Interviewer: What chemical problem does this site pose?

Designer: A nanobody has to grip a largely polar patch of helix and loops on the signal recognition particle 9 kDa protein, where its hydrogen bonds must compete with water. Every structure and binding effect described here comes from computation, not measurement.

Interviewer: The target sequence is: MYIEDWDEFYDKSEQLYRTDPKRTRFSFKFRHVEGKVVLKVTNDTVNLKFQTDKENDFKRIDQINSLFFRLTTEQ

The starting nanobody is: QVQLQESGGGLVQPGGSLRLSCAASGTGSKIKDMGWYRQAPGKERELVASISKTSSSIYAESVEGRFTISRDNVKNTLYLQMNSLKPEDTAMYYCRDIKRDSWGQGTQVTVSS

The predicted pose of the binder on its target:
């Protein structure tokens, strides 16, 4: 599922982790032709996706990485 | 301590609908972050849908557009509306209070072709 709003993607990614921490992880891929990055948060059955633009790709990658660092160390 | 009781399961034909309920009771049992999970024979229990205390919902890809999670705070009850049921939806369905890590006993859903 593509989520267009960043705050919604961030909040639902946290929600998925808290709901299923064992399987939830993030990844990203670069879409070279479009110059965009797609962020994915998934537990194998729920798939959350957000497409960045070139101006925000490093910021969004850093934000999601920091989120998952916080979540995995809170235990 | 919260106690969760699911109901509303049963036998239904493909394309049919069911509405599951999960009633929460006990001292301090106000439901907030809740989820529906399911387990088919020989498979691991999997997340079907989750709703946060602010009513944000997430869904397994296989059920998105067909299932709707909701909460009634007056009745302290979680719901799962299941439409367009498929044989692949056959499983035991469990309600969970996520923060308390409390589970119901489950309700069986069987979709026979």
């Amino acid at each position: 599922m593509y989520i267009e709003d960043w705050d919604e993607f961030y909040d639902k990614s946290e929600q998925l982790y808290r709901t299923d921490p064992k399987r939830t992880r993030f990844s990203f891929k670069f879409r070279h032709v479009e110059g965009k990055v797609v962020l994915k948060v998934t537990n194998d059955t729920v798939n959350l996706k957000f497409q960045t633009d070139k101006e925000n790709d490093f910021k969004r990658i850093d934000q999601i990485n920091s989120l998952f660092f916080r979540l995995t160390t809170e235990q | 301590q919260v106690q969760l009781q699911e109901s509303g399961g049963g036998l239904v034909q493909p394309g049919g609908s069911l509405r599951l309920s999960c009633a929460a009771s006990g001292t301090g049992s106000k439901i907030k972050d809740m989820g529906w999970y399911r387990q088919a024979p020989g498979k691991e229990r999997e997340l079907v849908a989750s709703i946060s205390k602010t009513s944000s919902s997430i869904y397994a890809e296989s059920v998105e557009g067909r299932f709707t999670i909701s909460r009634d705070n007056v009745k302290n009850t979680l719901y799962l509306q299941m439409n367009s049921l498929k044989p692949e939806d056959t499983a035991m369905y469990y309600c969970r209070d996520i923060k308390r890590d409390s589970w119901g006993q489950g309700t069986q859903v069987t979709v026979s072709s």

Numbering runs sequentially along each chain, without an antibody scheme. The best design so far is our reference. What happens with S50R and I98V?

Designer: The binder's Ser50, in CDR2, hydrogen-bonds to the target's Gln15 and Thr19, and Ile98, in CDR3, rests against Thr19. This candidate is a much poorer predicted binder. It has no reliable placement on the target. Arginine may crowd the helix, but the two swaps cannot be separated.

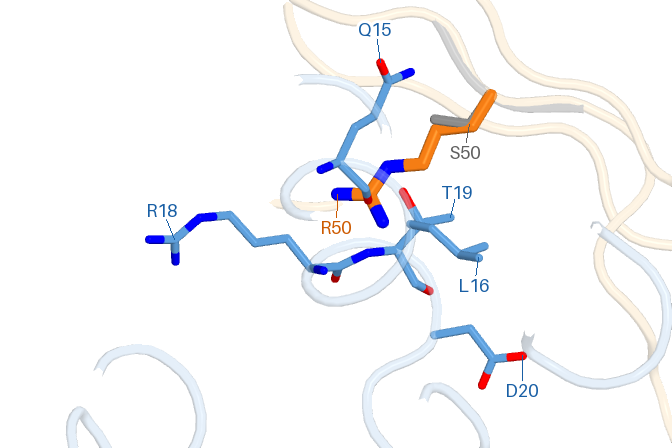
S50R, overlaid on the reference pose near target Gln15 and Thr19, with the old side chain gray, the new one orange and target residues blue. Each close-up shows one of several predicted models, with close polar atoms joined by dashes; the text goes by what most predictions agree on, which may be fewer bonds.

Interviewer: What about I58Y?

Designer: Ile58, in CDR2, nestles against the target's Lys12, Gln15 and Leu16. With tyrosine, the nanobody is expected to be a far weaker binder. Its position becomes uncertain, suggesting that this partly nonpolar surface suits a compact aliphatic group better than a long ring.

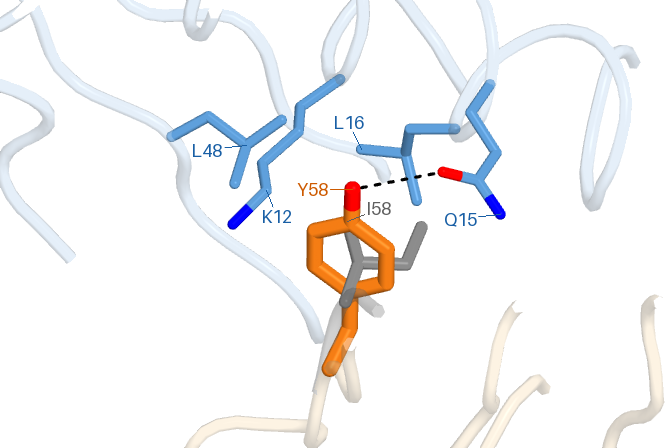
I58Y beside target Lys12, Gln15 and Leu16.

Interviewer: And S52N with S56P?

Designer: In CDR2, Ser52 only grazes the target's Gln15, while Ser56 hydrogen-bonds to it through both backbone and side chain. The result is a much poorer predicted binder. No dependable complex emerges. Proline can donate neither bond, making it a suspect, though asparagine could contribute.

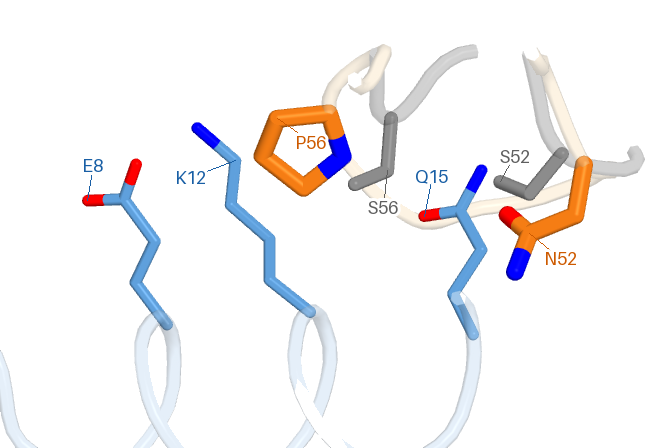
S52N and S56P near target Glu8, Lys12 and Gln15.

Interviewer: How does S50H fare?

Designer: It replaces the serine that bonds to target Gln15 and Thr19. Predicted binding is about unchanged, and the reference stays. Histidine bonds to Gln15 and lies against both residues, but the binder's Tyr37 and Arg96 lose their hydrogen bonds to the Thr19 backbone. The gains and losses may cancel.

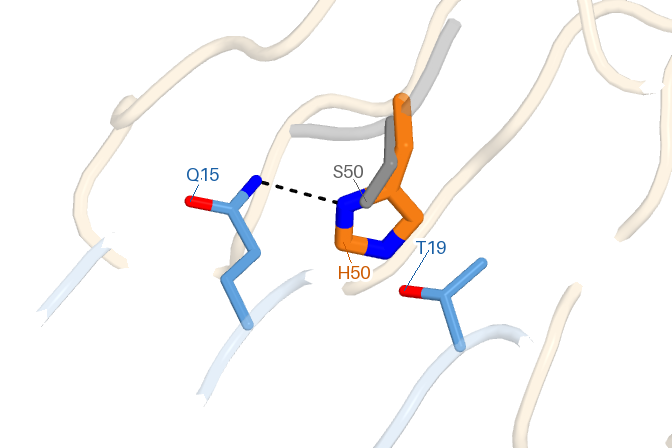
S50H with target Gln15 and Thr19.

Interviewer: What comes of S55G with S56P?

Designer: Ser55, in CDR2, has no lasting contact with the target, whereas Ser56 holds the target's Gln15. This candidate is expected to be a far weaker binder. Its docking is unresolved, and sharing proline with the earlier pair adds to the suspicion about that swap.

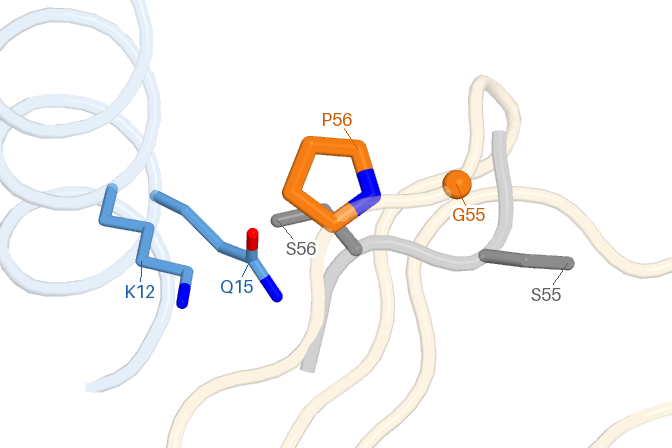
S55G and S56P near target Lys12 and Gln15.

Interviewer: And S50L together with S52Q?

Designer: Ser50 bonds to the target's Gln15 and Thr19, and Ser52 brushes Gln15. Replacing both gives a much poorer predicted binder. There is no trustworthy pose to inspect. Two larger side chains may overfill the space beside the helix, but neither can be blamed alone.

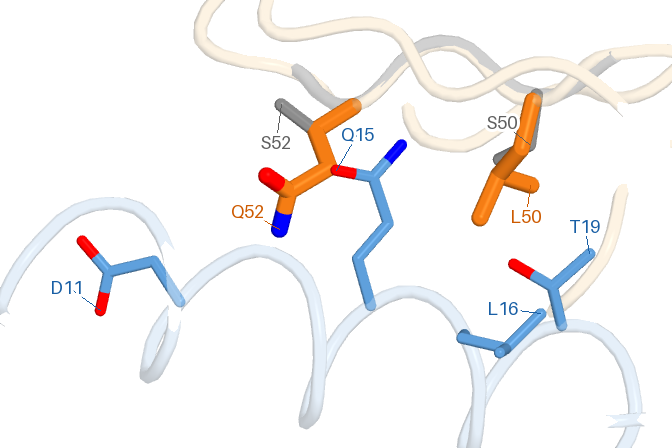
S50L and S52Q, overlaid on the reference pose near target Asp11, Gln15 and Thr19.

Interviewer: What does I51A do?

Designer: Ile51, in CDR2, makes only glancing contact with target Gln15. The alanine version is a poorer predicted binder. It touches Gln15 just as lightly, so the contacts don't explain the drop. Perhaps isoleucine supports the loop from within.

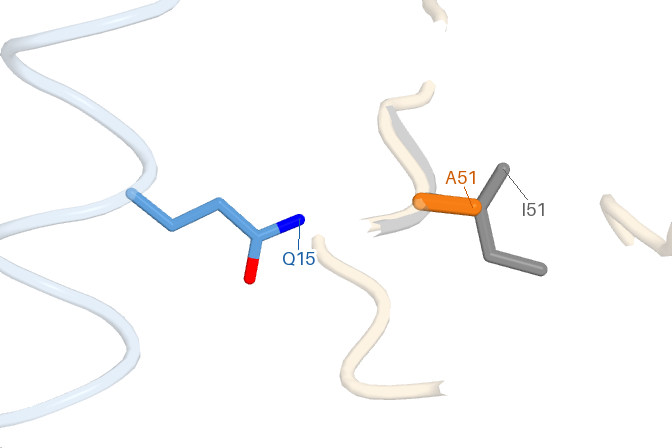
I51A and target Gln15.

Interviewer: How about S56T?

Designer: Ser56 makes those two hydrogen bonds to the target's Gln15. With threonine, the design is expected to be a weaker binder. Thr56 keeps the backbone bond and leans on target Lys12, but the side-chain bond goes. So do the bonds from binder Ser50 to target Thr19 and from binder Ser57 to Lys12. The added methyl probably nudges the loop out of alignment.

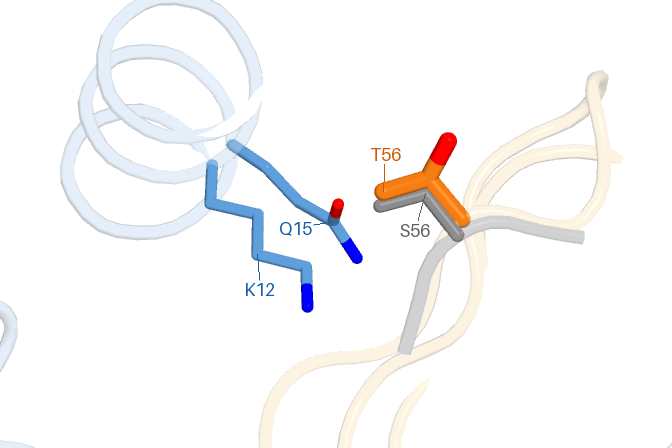
S56T beside target Lys12 and Gln15.

Interviewer: And S56P by itself?

Designer: The same serine, doubly bonded to target Gln15, is now the only residue changed. This is a far poorer predicted binder. No convincing bound arrangement remains, so proline alone could account for both earlier pairs that contain it. Like the threonine result, this suggests that serine's exact bonding geometry matters.

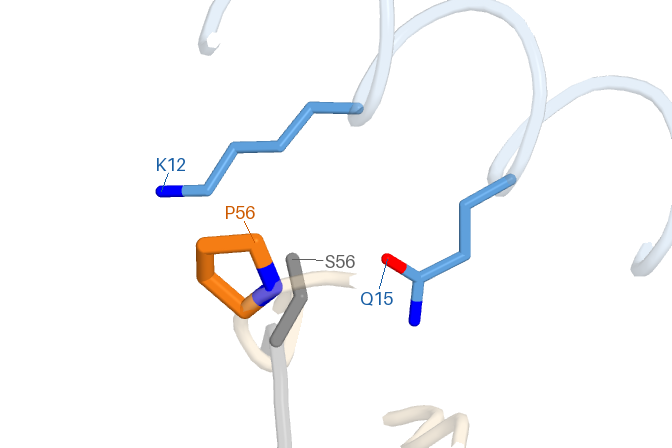
S56P beside target Lys12 and Gln15.

Interviewer: What happens with S50Y?

Designer: Ser50 starts with its bonds to target Gln15 and Thr19. Tyrosine makes a poorer predicted binder. The ring presses on both residues without bonding to them, and nearby contacts shift: binder Ile58 now meets target Val46, while binder Ser56 loses both bonds to Gln15. As with histidine, a ring here seems to cost bonds elsewhere, this time without enough in return.

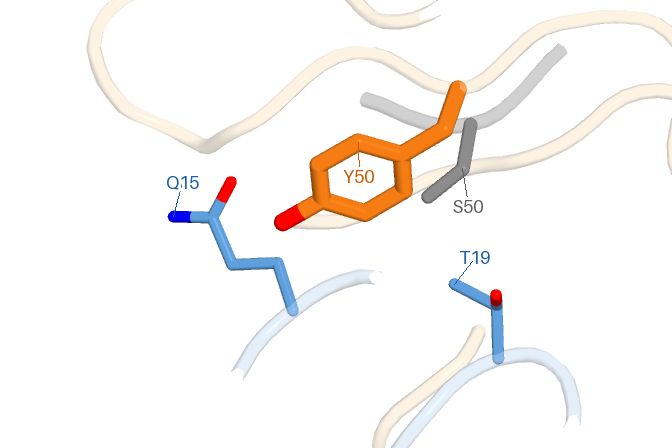
S50Y with target Gln15 and Thr19.

Interviewer: What about S57T with Y59F?

Designer: Both are in CDR2. Ser57 bonds through its backbone to the target's Lys12, and Tyr59 skims the target's Val46. This candidate is a better predicted binder and becomes the reference. Thr57 keeps the bond, Phe59 lightly touches target Thr45 and Val46, and binder Ser50 stops resting on Thr19. Those contacts hardly explain the gain. Threonine might steady an extended backbone, but either swap could be responsible.

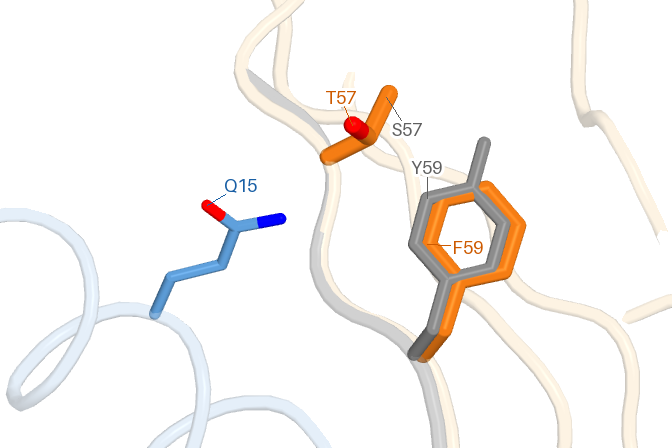
S57T and Y59F, shown with target Gln15.

Interviewer: With those two carried forward, what does S50A do?

Designer: In this reference, Ser50 has just its hydrogen bond to target Gln15. The alanine candidate is expected to be a stronger binder, and it takes over as the reference. Ala50 scarcely meets Gln15 and Thr19. In the framework, Glu46 gains contact with target Thr45 and Glu64 with target Met1, while Glu61 loses some packing against target Asn47. Serine's hydroxyl appears dispensable, and a smaller side chain may let the wider surface settle.

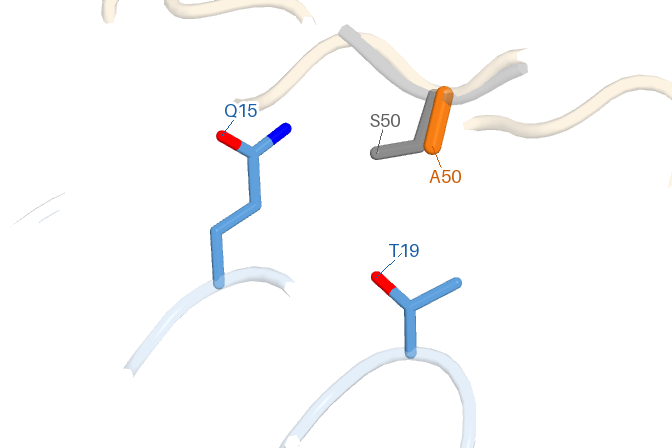
S50A with target Gln15 and Thr19.

Interviewer: And T57A with F59Y?

Designer: Thr57 has the backbone bond to target Lys12, and Phe59 just reaches target Val46. The pair yields a poorer predicted binder. Ala57 and the restored Tyr59 make the same contacts, so the cause is unclear. It could lie in the loop's preferred shape, through either position.

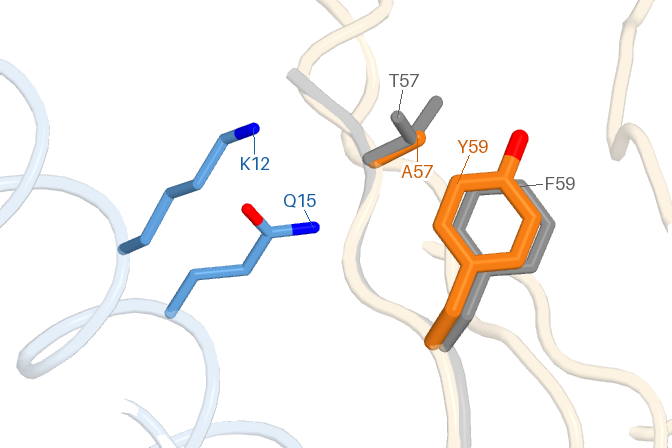
T57A and F59Y, shown with target Lys12 and Gln15.

Interviewer: How does I58Y with I98D fare?

Designer: Ile58 sits against the target's Lys12, Gln15 and Leu16, and Ile98 against its Thr19. This candidate is expected to be a much weaker binder. It finds no clear pose. Tyrosine alone has that effect on the starting design, so we learn little about aspartate.

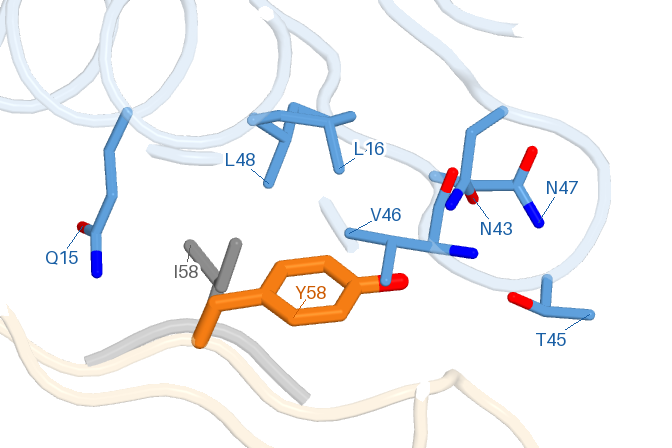
I58Y, overlaid on the reference pose near target Gln15, Leu16 and Val46.

Interviewer: What about T57S with I58K?

Designer: Thr57 bonds to target Lys12, beside the helix patch that Ile58 covers. The outcome is a far poorer predicted binder. Its contacts cannot be assigned with confidence. Lysine would bring a positive charge near the target's Leu16 and Lys12, a plausible penalty, although reverting Thr57 may also matter.

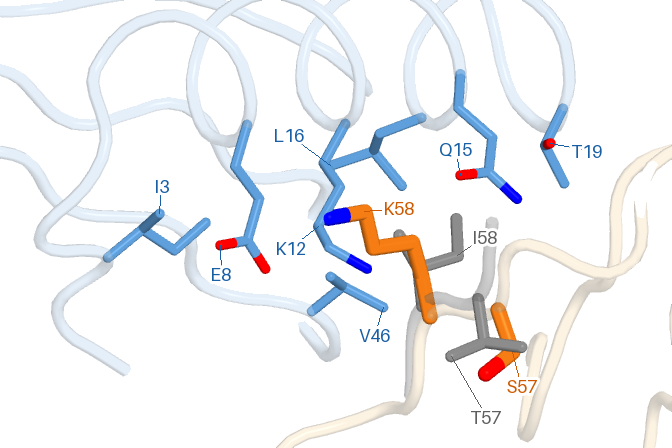
T57S and I58K, overlaid on the reference pose near target Lys12, Gln15 and Leu16.

Interviewer: And R96G?

Designer: Arg96, in CDR3, hydrogen-bonds to the backbone of the target's Thr19. With glycine, the nanobody is expected to be a much weaker binder. Gly96 makes no persistent contact, and framework Leu47 loses its hold on Thr19, though binder Ala50 now rests there. Arginine's reach probably anchors this end of the helix.

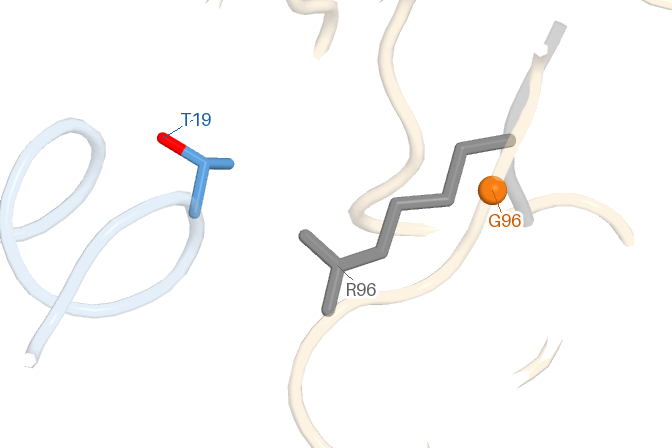
R96G and target Thr19.

Interviewer: Which design comes out best overall?

Designer: The one carrying S50A, S57T and Y59F. It is a far better predicted binder than the start, with a confidently modelled interface.

Its sequence is: QVQLQESGGGLVQPGGSLRLSCAASGTGSKIKDMGWYRQAPGKERELVAAISKTSSTIFAESVEGRFTISRDNVKNTLYLQMNSLKPEDTAMYYCRDIKRDSWGQGTQVTVSS

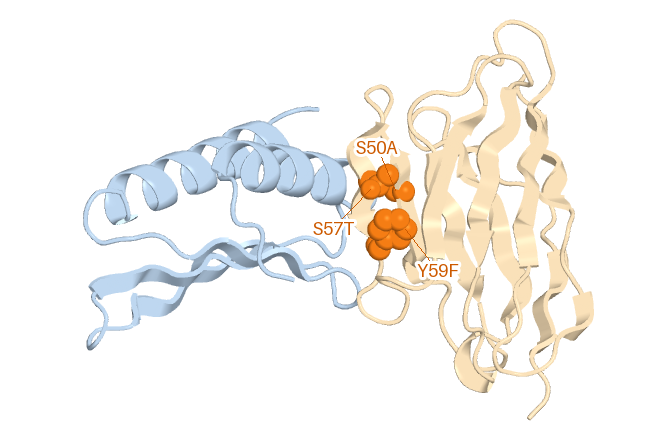
The final complex, with the target pale blue, the binder pale orange and the side chains changed by S50A, S57T and Y59F as orange spheres.

Interviewer: So what does this target want from a binder?

Designer: The predictions favor a CDR2 fitted closely to the target's helix: serine at 56 to bond twice with Gln15, isoleucine at 58 against Lys12, Gln15 and Leu16, and a small alanine at 50. They favor Thr57 and Phe59 as a pair, and keeping Ile51.

Around the target's Thr19, the binder's Arg96 and Tyr37 donate hydrogen bonds to the backbone, while Leu47 and Ile98 supply nonpolar contact. Framework Glu44 forms a salt bridge with target Arg23, and Glu61 bonds to target Thr45 and Asn47. Of these binder residues outside CDR2, only Arg96 is swapped alone.

The predictions argue against proline or threonine at 56, tyrosine at 50 or 58, and glycine at 96. Lysine at 58 and arginine or leucine at 50 also look risky, though they appear only alongside other swaps.